Design review: a nanobody against a DUF393 domain-containing protein from an actinomycetota bacterium

The surface this nanobody covers is a mixed one: a helix studded with arginines, a small greasy patch formed by strands and helix together, and polar loops along the edge. The target is a DUF393 domain-containing protein from an Actinomycetota bacterium, possibly one domain of a longer chain. All structures and all effects described here were computed from modelled interfaces; none was measured by experiment.

Target sequence: MTPSLQPLVVIYDGDCRFCRAFAQIARRVARPPGIRLLPFDDPRAARILEVVPEEVRHMSVHAADSRGLASATEAFRLILTRLRGGRLLLATGVHRVYPVVARNRSLIGRFVPDLPRPPVA
Starting nanobody sequence: EVQLVESGGGLVQAGGSLRLSCAASGSISTIYLMGWYRQAPGKQRVVVASISLEGRALYSNSVKGRFTISRDNAKNTVYLQMNSLKPEDTAVYYCWLFDENADLYWGQGTQVTVSS

Predicted starting complex, target first:
């Protein structure tokens, strides 16, 4: 019995080229039951993020599951747990570089294809 | 389709207590978060409290130490125990839930009136 295998709801910056590319990749490599994607401007995202201080609400990725709402590095770690190969990536500690990547995502996005938003959950 | 039914509102004197309940029914997916918001006359809606499936609770600063949120997962029901009520707690209280499909539902509200 695997009752902890539930989809992860991911709330992300839909106006960010890097963030959209990551969301597209994550959707394609997610293990069942997968991830559900909401951009920040989705009305459901606005309601759920009211529990996050307004000052930081749109500064990082967020993720929700049975444990509640997680942000930034912890959200990224949760996303990796849902991806094929994600357990191996977590073992390398790669998720700990999230703050640096997030801080520079506009610059990094200049070198990433301008992909469309994934379908909204 | 999910329906939310709030109960437990009413009129109470300042310093008193009320317990709100909200039961979810219908085609219910796993509920990640349940919570309450309130809207006082002429004011914007504000979050009061939320609770995750595993029991992690968050409160707005205005109610910390006075209100307690809890949930009964077997009944898909959330509770808000409101103690030491003040006239500024007067509002319509709405429950809400957020599920694993990223669907958000809310109820029609229950009136809480705190007299001085």
């Amino acid at each position: 019995m695997t009752p902890s295998l539930q989809p992860l709801v991911v709330i992300y910056d839909g106006d960010c080229r890097f963030c959209r590319a990551f969301a597209q990749i994550a959707r394609r490599v997610a293990r069942p039951p997968g991830i559900r994607l909401l951009p920040f401007d989705d009305p459901r995202a606005a309601r759920i993020l009211e529990v996050v201080p307004e000052e930081v609400r749109h500064m990082s990725v967020h993720a929700a599951d049975s444990r509640g709402l997680a942000s930034a590095t912890e959200a990224f770690r949760l996303i990796l747990t849902r991806l094929r190969g994600g357990r191996l990536l977590l073992a390398t500690g790669v998720h700990r570089v999230y703050p640096v990547v997030a801080r520079n995502r506009s610059l990094i996005g200049r070198f990433v294809p301008d992909l469309p938003r994934p379908p909204v959950a | 389709e999910v329906q939310l039914v709030e109960s437990g509102g009413g009129l109470v004197q300042a310093g008193g207590s009320l317990r709100l309940s909200c039961a979810a029914s219908g085609s219910i997916s796993t509920i990640y978060l349940m919570g309450w918001y309130r809207q006082a006359p002429g004011k914007q809606r504000v979050v009061v409290a939320s609770i995750s499936l595993e029991g992690r609770a968050l409160y707005s600063n205005s109610v910390k130490g006075r209100f307690t949120i809890s949930r009964d997962n077997a009944k898909n029901t959330v509770y808000l125990q409101m103690n030491s009520l003040k006239p500024e707690d007067t509002a319509v209280y709405y429950c809400w839930l957020f599920d694993e499909n990223a669907d958000l539902y809310w109820g029609q509200g229950t009136q809480v009136t705190v007299s001085s």

Residues are numbered sequentially along each chain, not by an antibody scheme. On the target, the helical part of the site includes Arg44, Arg47, Ile48, Glu50 and Val51. Strands supply Val9, Arg36, Leu38 and Ala64, and loops supply Gln6, Pro7 and the stretch from Asp65 to Gly68. In the starting nanobody, Tyr32 of CDR1 lay over Gln6, Val9 and Ala64 to Ser66, and its side chain hydrogen-bonded to the backbone of Pro7. In CDR2, Leu53 and Glu54 paired backbone to backbone with target Ser66. In CDR3, Phe98 rested on Val9 and Ile48, while Leu104 lay against Arg44 and Arg47. Each candidate below was built on the working design, and its mutations were kept only if the whole set was predicted to be an improvement.

The first candidate combined R56F in CDR2 with L104E in CDR3. The variant is annotated as strongly affinity-enhancing, a prediction, and both mutations were carried forward. Arg56 had hydrogen-bonded to the backbone of target Arg67; Phe56 lay against that residue instead. Leu104 had only contacted Arg44 and Arg47, whereas Glu104 kept both contacts and added a salt bridge with Arg47. That opposite charge probably suits the arginine-rich helix, although the salt bridge from binder Asp103 to Arg44 was lost and the two mutations were not separated.

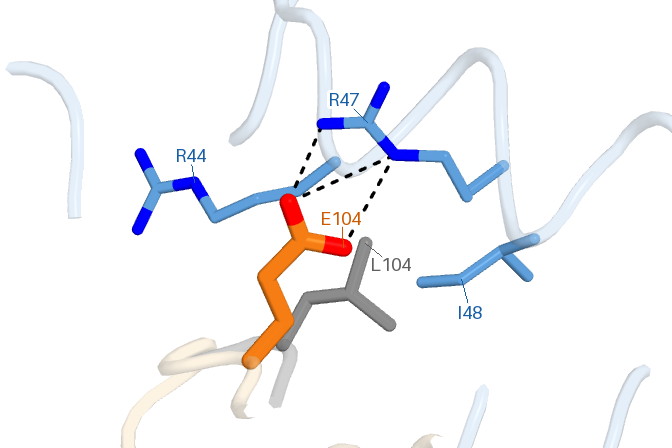
Close-up of L104E, with the old side chain in gray, the new one in orange, and target residues Arg44, Arg47 and Ile48 in blue. The close-ups each come from a single predicted structure, whose polar contacts are dashed; the text counts only contacts that most of the models share.

The next candidate carried N101Q and E104Q, both in CDR3. Our calculations indicated that the pair strongly disfavored complex formation with the target. Gln101 kept the hydrogen bond that Asn101 had made to target Arg36. Gln104 still touched Arg44 and Arg47 and gained a hydrogen bond to the backbone of Arg44, but the salt bridge with Arg47 was gone. Losing the negative charge is a likely part of the cost, though the longer side chain at 101 may also have contributed.

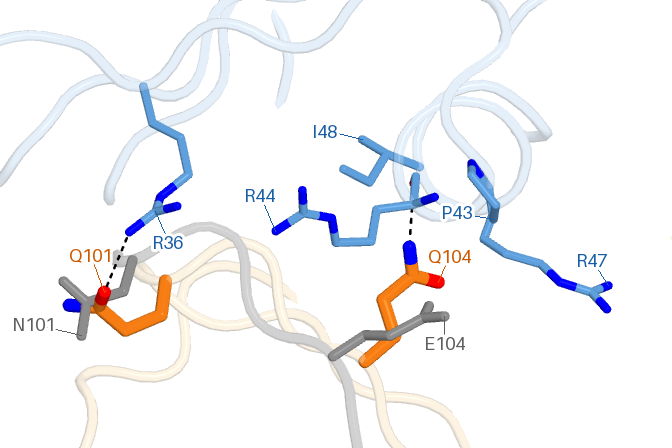
Close-up of N101Q and E104Q beside target residues Arg36, Pro43, Arg44, Arg47 and Ile48.

Y32H in CDR1 then came together with L53H in CDR2. It seems that this pair, when placed in the working design, is strongly unfavorable to predicted binding. Tyr32 had covered the Gln6 to Ser66 patch, and Leu53 had both touched Ser66 and paired with its backbone. The model could not place the variant reliably, so its new contacts are unknown. Histidine is smaller than tyrosine and more polar than leucine, which may have weakened either spot.

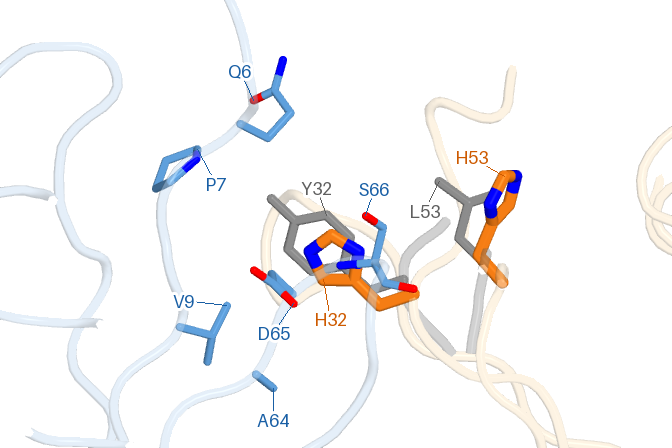
Close-up of Y32H and L53H beside target residues Gln6, Pro7, Val9, Ala64, Asp65 and Ser66.

Another candidate joined T30A and Y32R in CDR1 to S52R in CDR2. Predicted affinity class for the triple: severely compromised. Thr30 had made only a marginal contact with Gln6, but Tyr32 was central, and Ser52 hydrogen-bonded to the backbone of Arg67 while lying against it. No dependable binding arrangement emerged. A plausible reason is charge, since S52R sets a new arginine where the target already presents one.

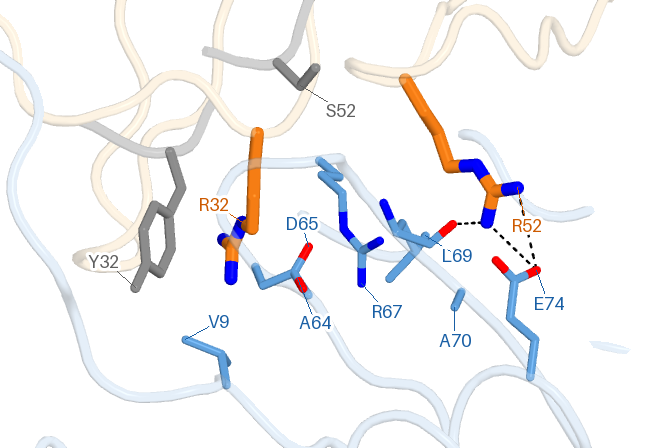
Close-up of Y32R and S52R beside target residues Val9, Ala64, Asp65, Arg67, Leu69, Ala70 and Glu74.

S50F and S52T, both in CDR2, followed. This variant binds the target about equally, probably, by prediction, and the working design was left unchanged. Ser50 had only grazed Val51; Phe50 lay firmly against it. Thr52 preserved serine's hydrogen bond to the backbone of Arg67 and also reached Gly68. Phe56, however, lost its contact with Arg67, which may have offset those gains.

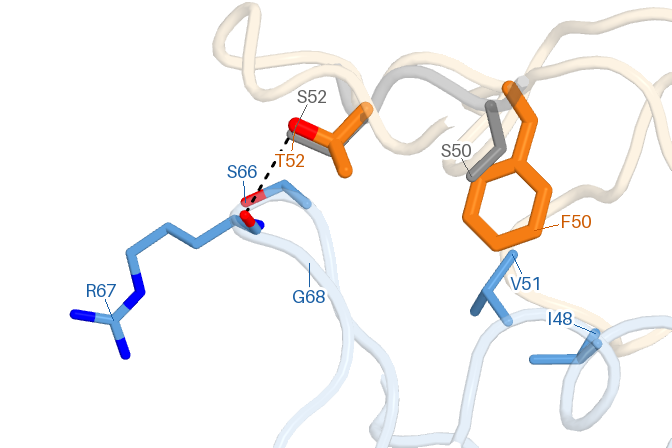
Close-up of S50F and S52T beside target residues Ile48, Val51, Ser66, Arg67 and Gly68.

The following candidate paired E54L in CDR2 with E104L in CDR3. The variant is annotated as affinity-lowering, again a prediction. Leu54 kept the backbone pairing with Ser66 and the contacts with Ser66 and Arg67, but lost the glutamate side chain's hydrogen bond to Ser66. Leu104 touched only Arg47 and made no salt bridge. Asp103 regained its salt bridge with Arg44, evidently without making up the difference. Leucine can replace neither polar interaction, so both changes are suspects.

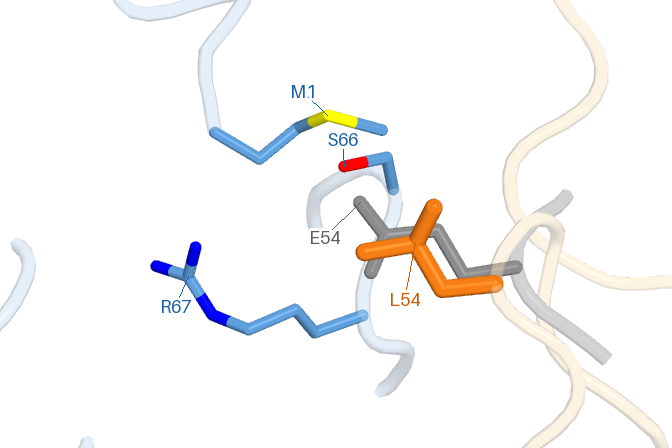
Close-up of E54L beside target residues Met1, Ser66 and Arg67.

S52Y and E54T in CDR2 were next combined with W96N in CDR3. Our calculations indicated that the triple strongly disfavored complex formation with the target. Ser52 and Glu54 had held the Ser66–Arg67 loop, and Trp96 had lain against Arg47 and Ile48. The modelled complex was too uncertain to show what replaced them. W96N exchanges a large aromatic for a small polar side chain, a probable loss beside Ile48, but the three effects cannot be divided.

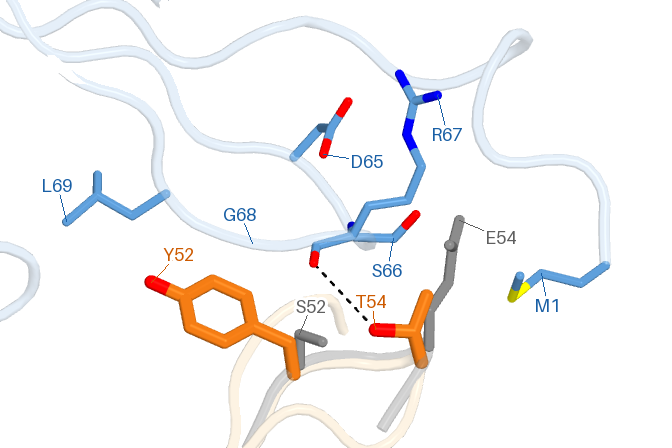
Close-up of S52Y and E54T beside target residues Met1, Asp65, Ser66, Arg67, Gly68 and Leu69.

L53I and E54S in CDR2 came with F98D in CDR3. It seems that this set, when placed in the working design, is strongly unfavorable to predicted binding. Phe98 had filled the greasy patch of Val9, Leu38 and Ile48. The new contacts could not be trusted, but a charged aspartate is a poor match for such surroundings and is a likely contributor. The milder L53I change cannot be judged from this result.

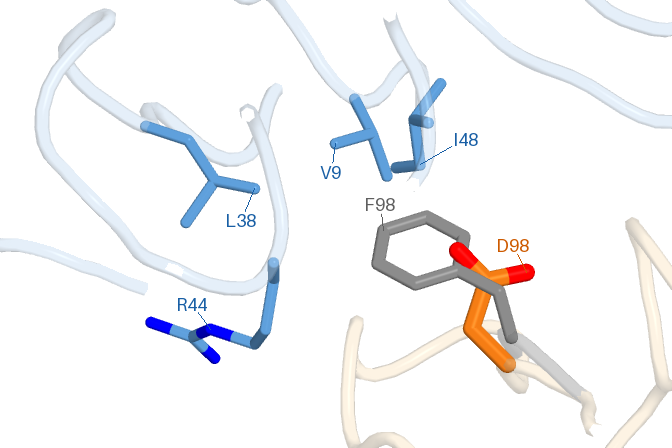
Close-up of F98D, laid onto the earlier design's pose, beside target residues Val9, Leu38, Arg44 and Ile48.

A further candidate held Y32V in CDR1 with A102W and E104D in CDR3. Predicted affinity class: severely compromised. Ala102 had touched Val9 and Leu38 while its backbone hydrogen-bonded to Arg44. With no reliable placement, the fate of these contacts is unknown. Tryptophan is far bulkier than alanine and may not have fitted. Aspartate keeps the negative charge of Glu104 but is shorter, and its own effect remains hidden.

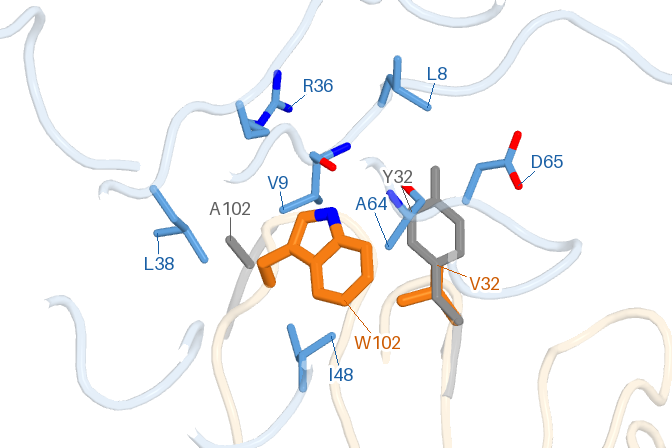
Close-up of Y32V and A102W, laid onto the earlier design's pose, beside target residues Leu8, Val9, Arg36, Leu38, Ile48, Ala64 and Asp65.

L53D and L58F, both in CDR2, were then tried. This variant binds the target worse, probably, according to the prediction. The nanobody settled into a different pose. Asp53 lost the contact and backbone pairing with Ser66 and only brushed Arg36. Phe58 reached Ile48, Val51, Ala64 and Leu69, where Leu58 had touched Val51 alone. The extra greasy contact evidently did not compensate for the disrupted loop pairing.

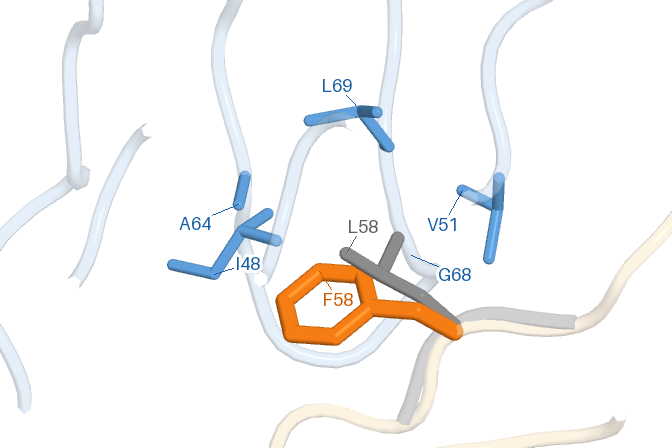
Close-up of L58F, with the old binder laid onto the new pose, beside target residues Ile48, Val51, Ala64, Gly68 and Leu69.

The next candidate brought together S29P in CDR1 with F56R and L58N in CDR2. The variant is annotated as affinity-enhancing, by prediction, and all three mutations entered the working design. F56R restored the starting residue, yet Arg56 now only skimmed Arg67. Asn58 kept leucine's contact with Val51, and position 29 had no steady target contact before or after. Phe98 and Ala102 even lost contacts with Leu38 and Val9, so the contacts do not explain the gain.

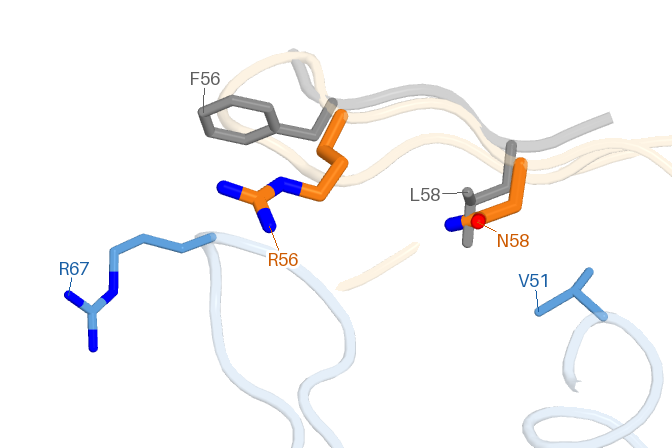
Close-up of F56R and L58N beside target residues Val51 and Arg67.

L33N in CDR1 was paired with E54W in CDR2. Our calculations indicated that the pair strongly disfavored complex formation with the target. Leu33 had rested on Ile48, and Glu54 had bound Ser66 through both backbone and side chain. The replacements had no well-defined position. Asparagine is a weaker partner for a greasy isoleucine, and tryptophan lacks glutamate's charge, so either could have done harm.

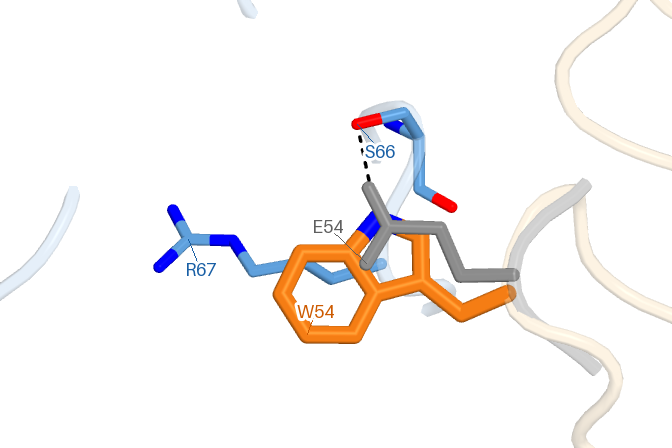
Close-up of E54W beside target residues Ser66 and Arg67.

Y32N in CDR1 was then joined by R56D and N58Y in CDR2. It seems that this triple, when placed in the working design, is strongly unfavorable to predicted binding. Arg56 had made little contact and Asn58 had touched Val51, whereas Tyr32 still covered its broad patch. The model gave no trustworthy new interface. Loss of the aromatic ring at 32 is a reasonable suspect, but not an isolated one.

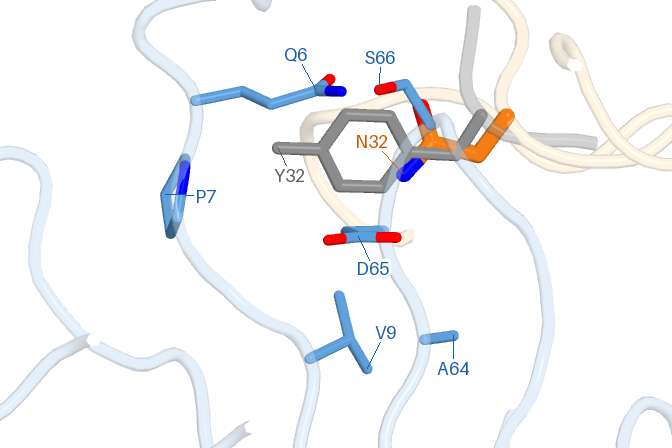
Close-up of Y32N beside target residues Gln6, Pro7, Val9, Ala64, Asp65 and Ser66.

Y32T in CDR1 came with S52I and L53H in CDR2. Predicted affinity class: severely compromised. Threonine has a hydroxyl but no ring to spread over the Tyr32 patch, and isoleucine cannot make Ser52's side-chain hydrogen bond to the backbone of Arg67. Either loss could matter. The variant's actual contacts remained unresolved.

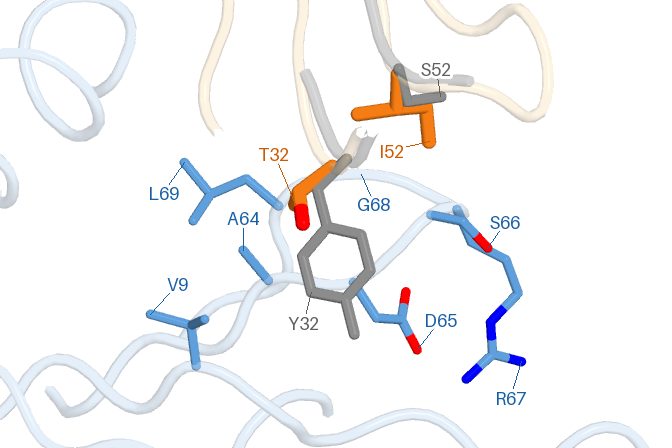
Close-up of Y32T and S52I, laid onto the earlier design's pose, beside target residues Val9, Ala64, Asp65, Ser66, Arg67, Gly68 and Leu69.

R56A in CDR2 was combined with E100R and A102F in CDR3. This variant binds the target far worse, probably, by prediction. Glu100 had lain against Pro7 and used its backbone to hydrogen-bond to Arg36; Ala102 had used its backbone to reach Arg44. No new contacts could be assigned with confidence. E100R puts positive charge near Arg36, a likely mismatch, while A102F adds bulk.

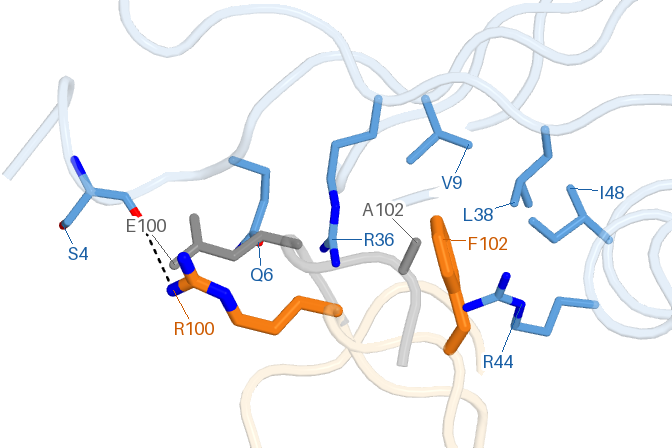
Close-up of E100R and A102F beside target residues Ser4, Gln6, Val9, Arg36, Leu38, Arg44 and Ile48.

T30I and M34E in CDR1 were tested with E104L in CDR3. The variant is annotated as affinity-lowering, a prediction once more. Leu104 still touched Arg44 and Arg47 but lost the salt bridge with Arg47, which probably hurt. Phe98 and Ala102 regained greasy contacts, while Tyr37 lost its hydrogen bond to the backbone of Arg47. Ile30 barely reached Gln6 and Glu34 made no steady contact, so their shares are unclear.

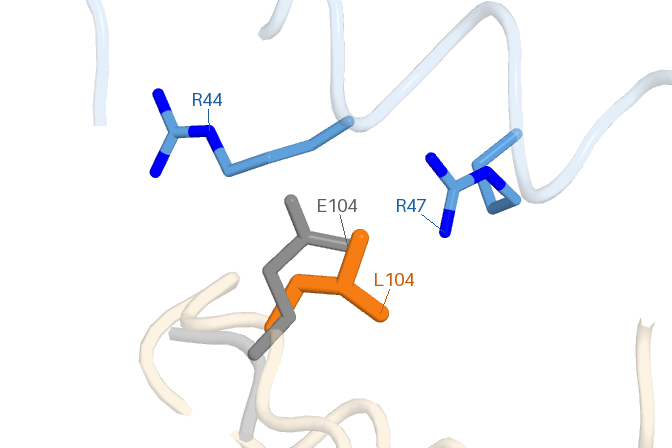
Close-up of E104L beside target residues Arg44 and Arg47.

Finally, R56S in CDR2 was paired with F98Y in CDR3. Our calculations indicated that the pair strongly disfavored complex formation with the target. Phe98 had rested on Val9 and Ile48, and Arg56 had contributed little visible contact. Tyrosine keeps the ring but adds a polar hydroxyl, which may be unwelcome in that greasy patch. The new interface was not reliably modelled, and R56S was not tested apart.

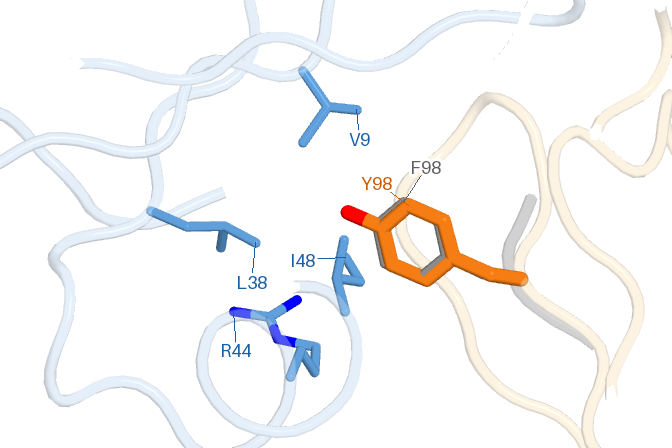
Close-up of F98Y, laid onto the earlier design's pose, beside target residues Val9, Leu38, Arg44 and Ile48.

The best design overall was therefore the one carrying S29P, L58N and L104E relative to the start, with position 56 back to arginine. It was predicted to bind far better than the starting nanobody, through a confidently modelled interface.

Final nanobody sequence: EVQLVESGGGLVQAGGSLRLSCAASGSIPTIYLMGWYRQAPGKQRVVVASISLEGRANYSNSVKGRFTISRDNAKNTVYLQMNSLKPEDTAVYYCWLFDENADEYWGQGTQVTVSS

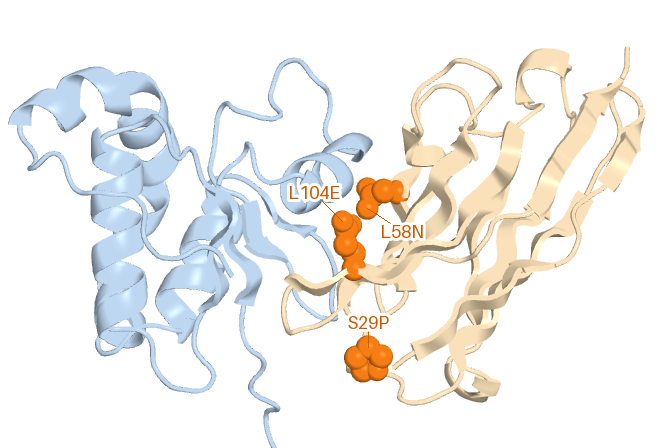
The whole final complex, with the target in pale blue, the binder in pale orange, and side chains that differ from the start as orange spheres.

For this target, the predictions favor a binder that meets the arginine helix with negative charge, the central patch with aromatic and greasy side chains, and the polar loop with an orderly CDR2. At 104, glutamate is the best-supported choice: its salt bridge with target Arg47 accompanied a large gain, and candidates with leucine or glutamine there fared worse, though always alongside other changes. Aspartate remains unresolved. At 32, keep tyrosine; every set that replaced it was predicted to be far worse. At 98, keep phenylalanine, avoiding charge and treating even tyrosine with caution. Trp96 and Leu33 also appear worth keeping beside Ile48.

In CDR2, the predictions favor Leu53 and Glu54 for their pairing with target Ser66, and a small hydroxyl side chain at 52, where serine and threonine both kept the hydrogen bond to the backbone of Arg67. Larger residues at 52 appeared only in failing sets. At 58, asparagine belonged to an improved set, while added aromatic bulk never did. Position 56 is ambiguous, since phenylalanine and arginine each arrived with a gain. In CDR3, caution is due over bulk at 102 and positive charge at 100. The benefit of S29P is unexplained and would need testing alone, as would most of these lessons, because the mutations came in groups.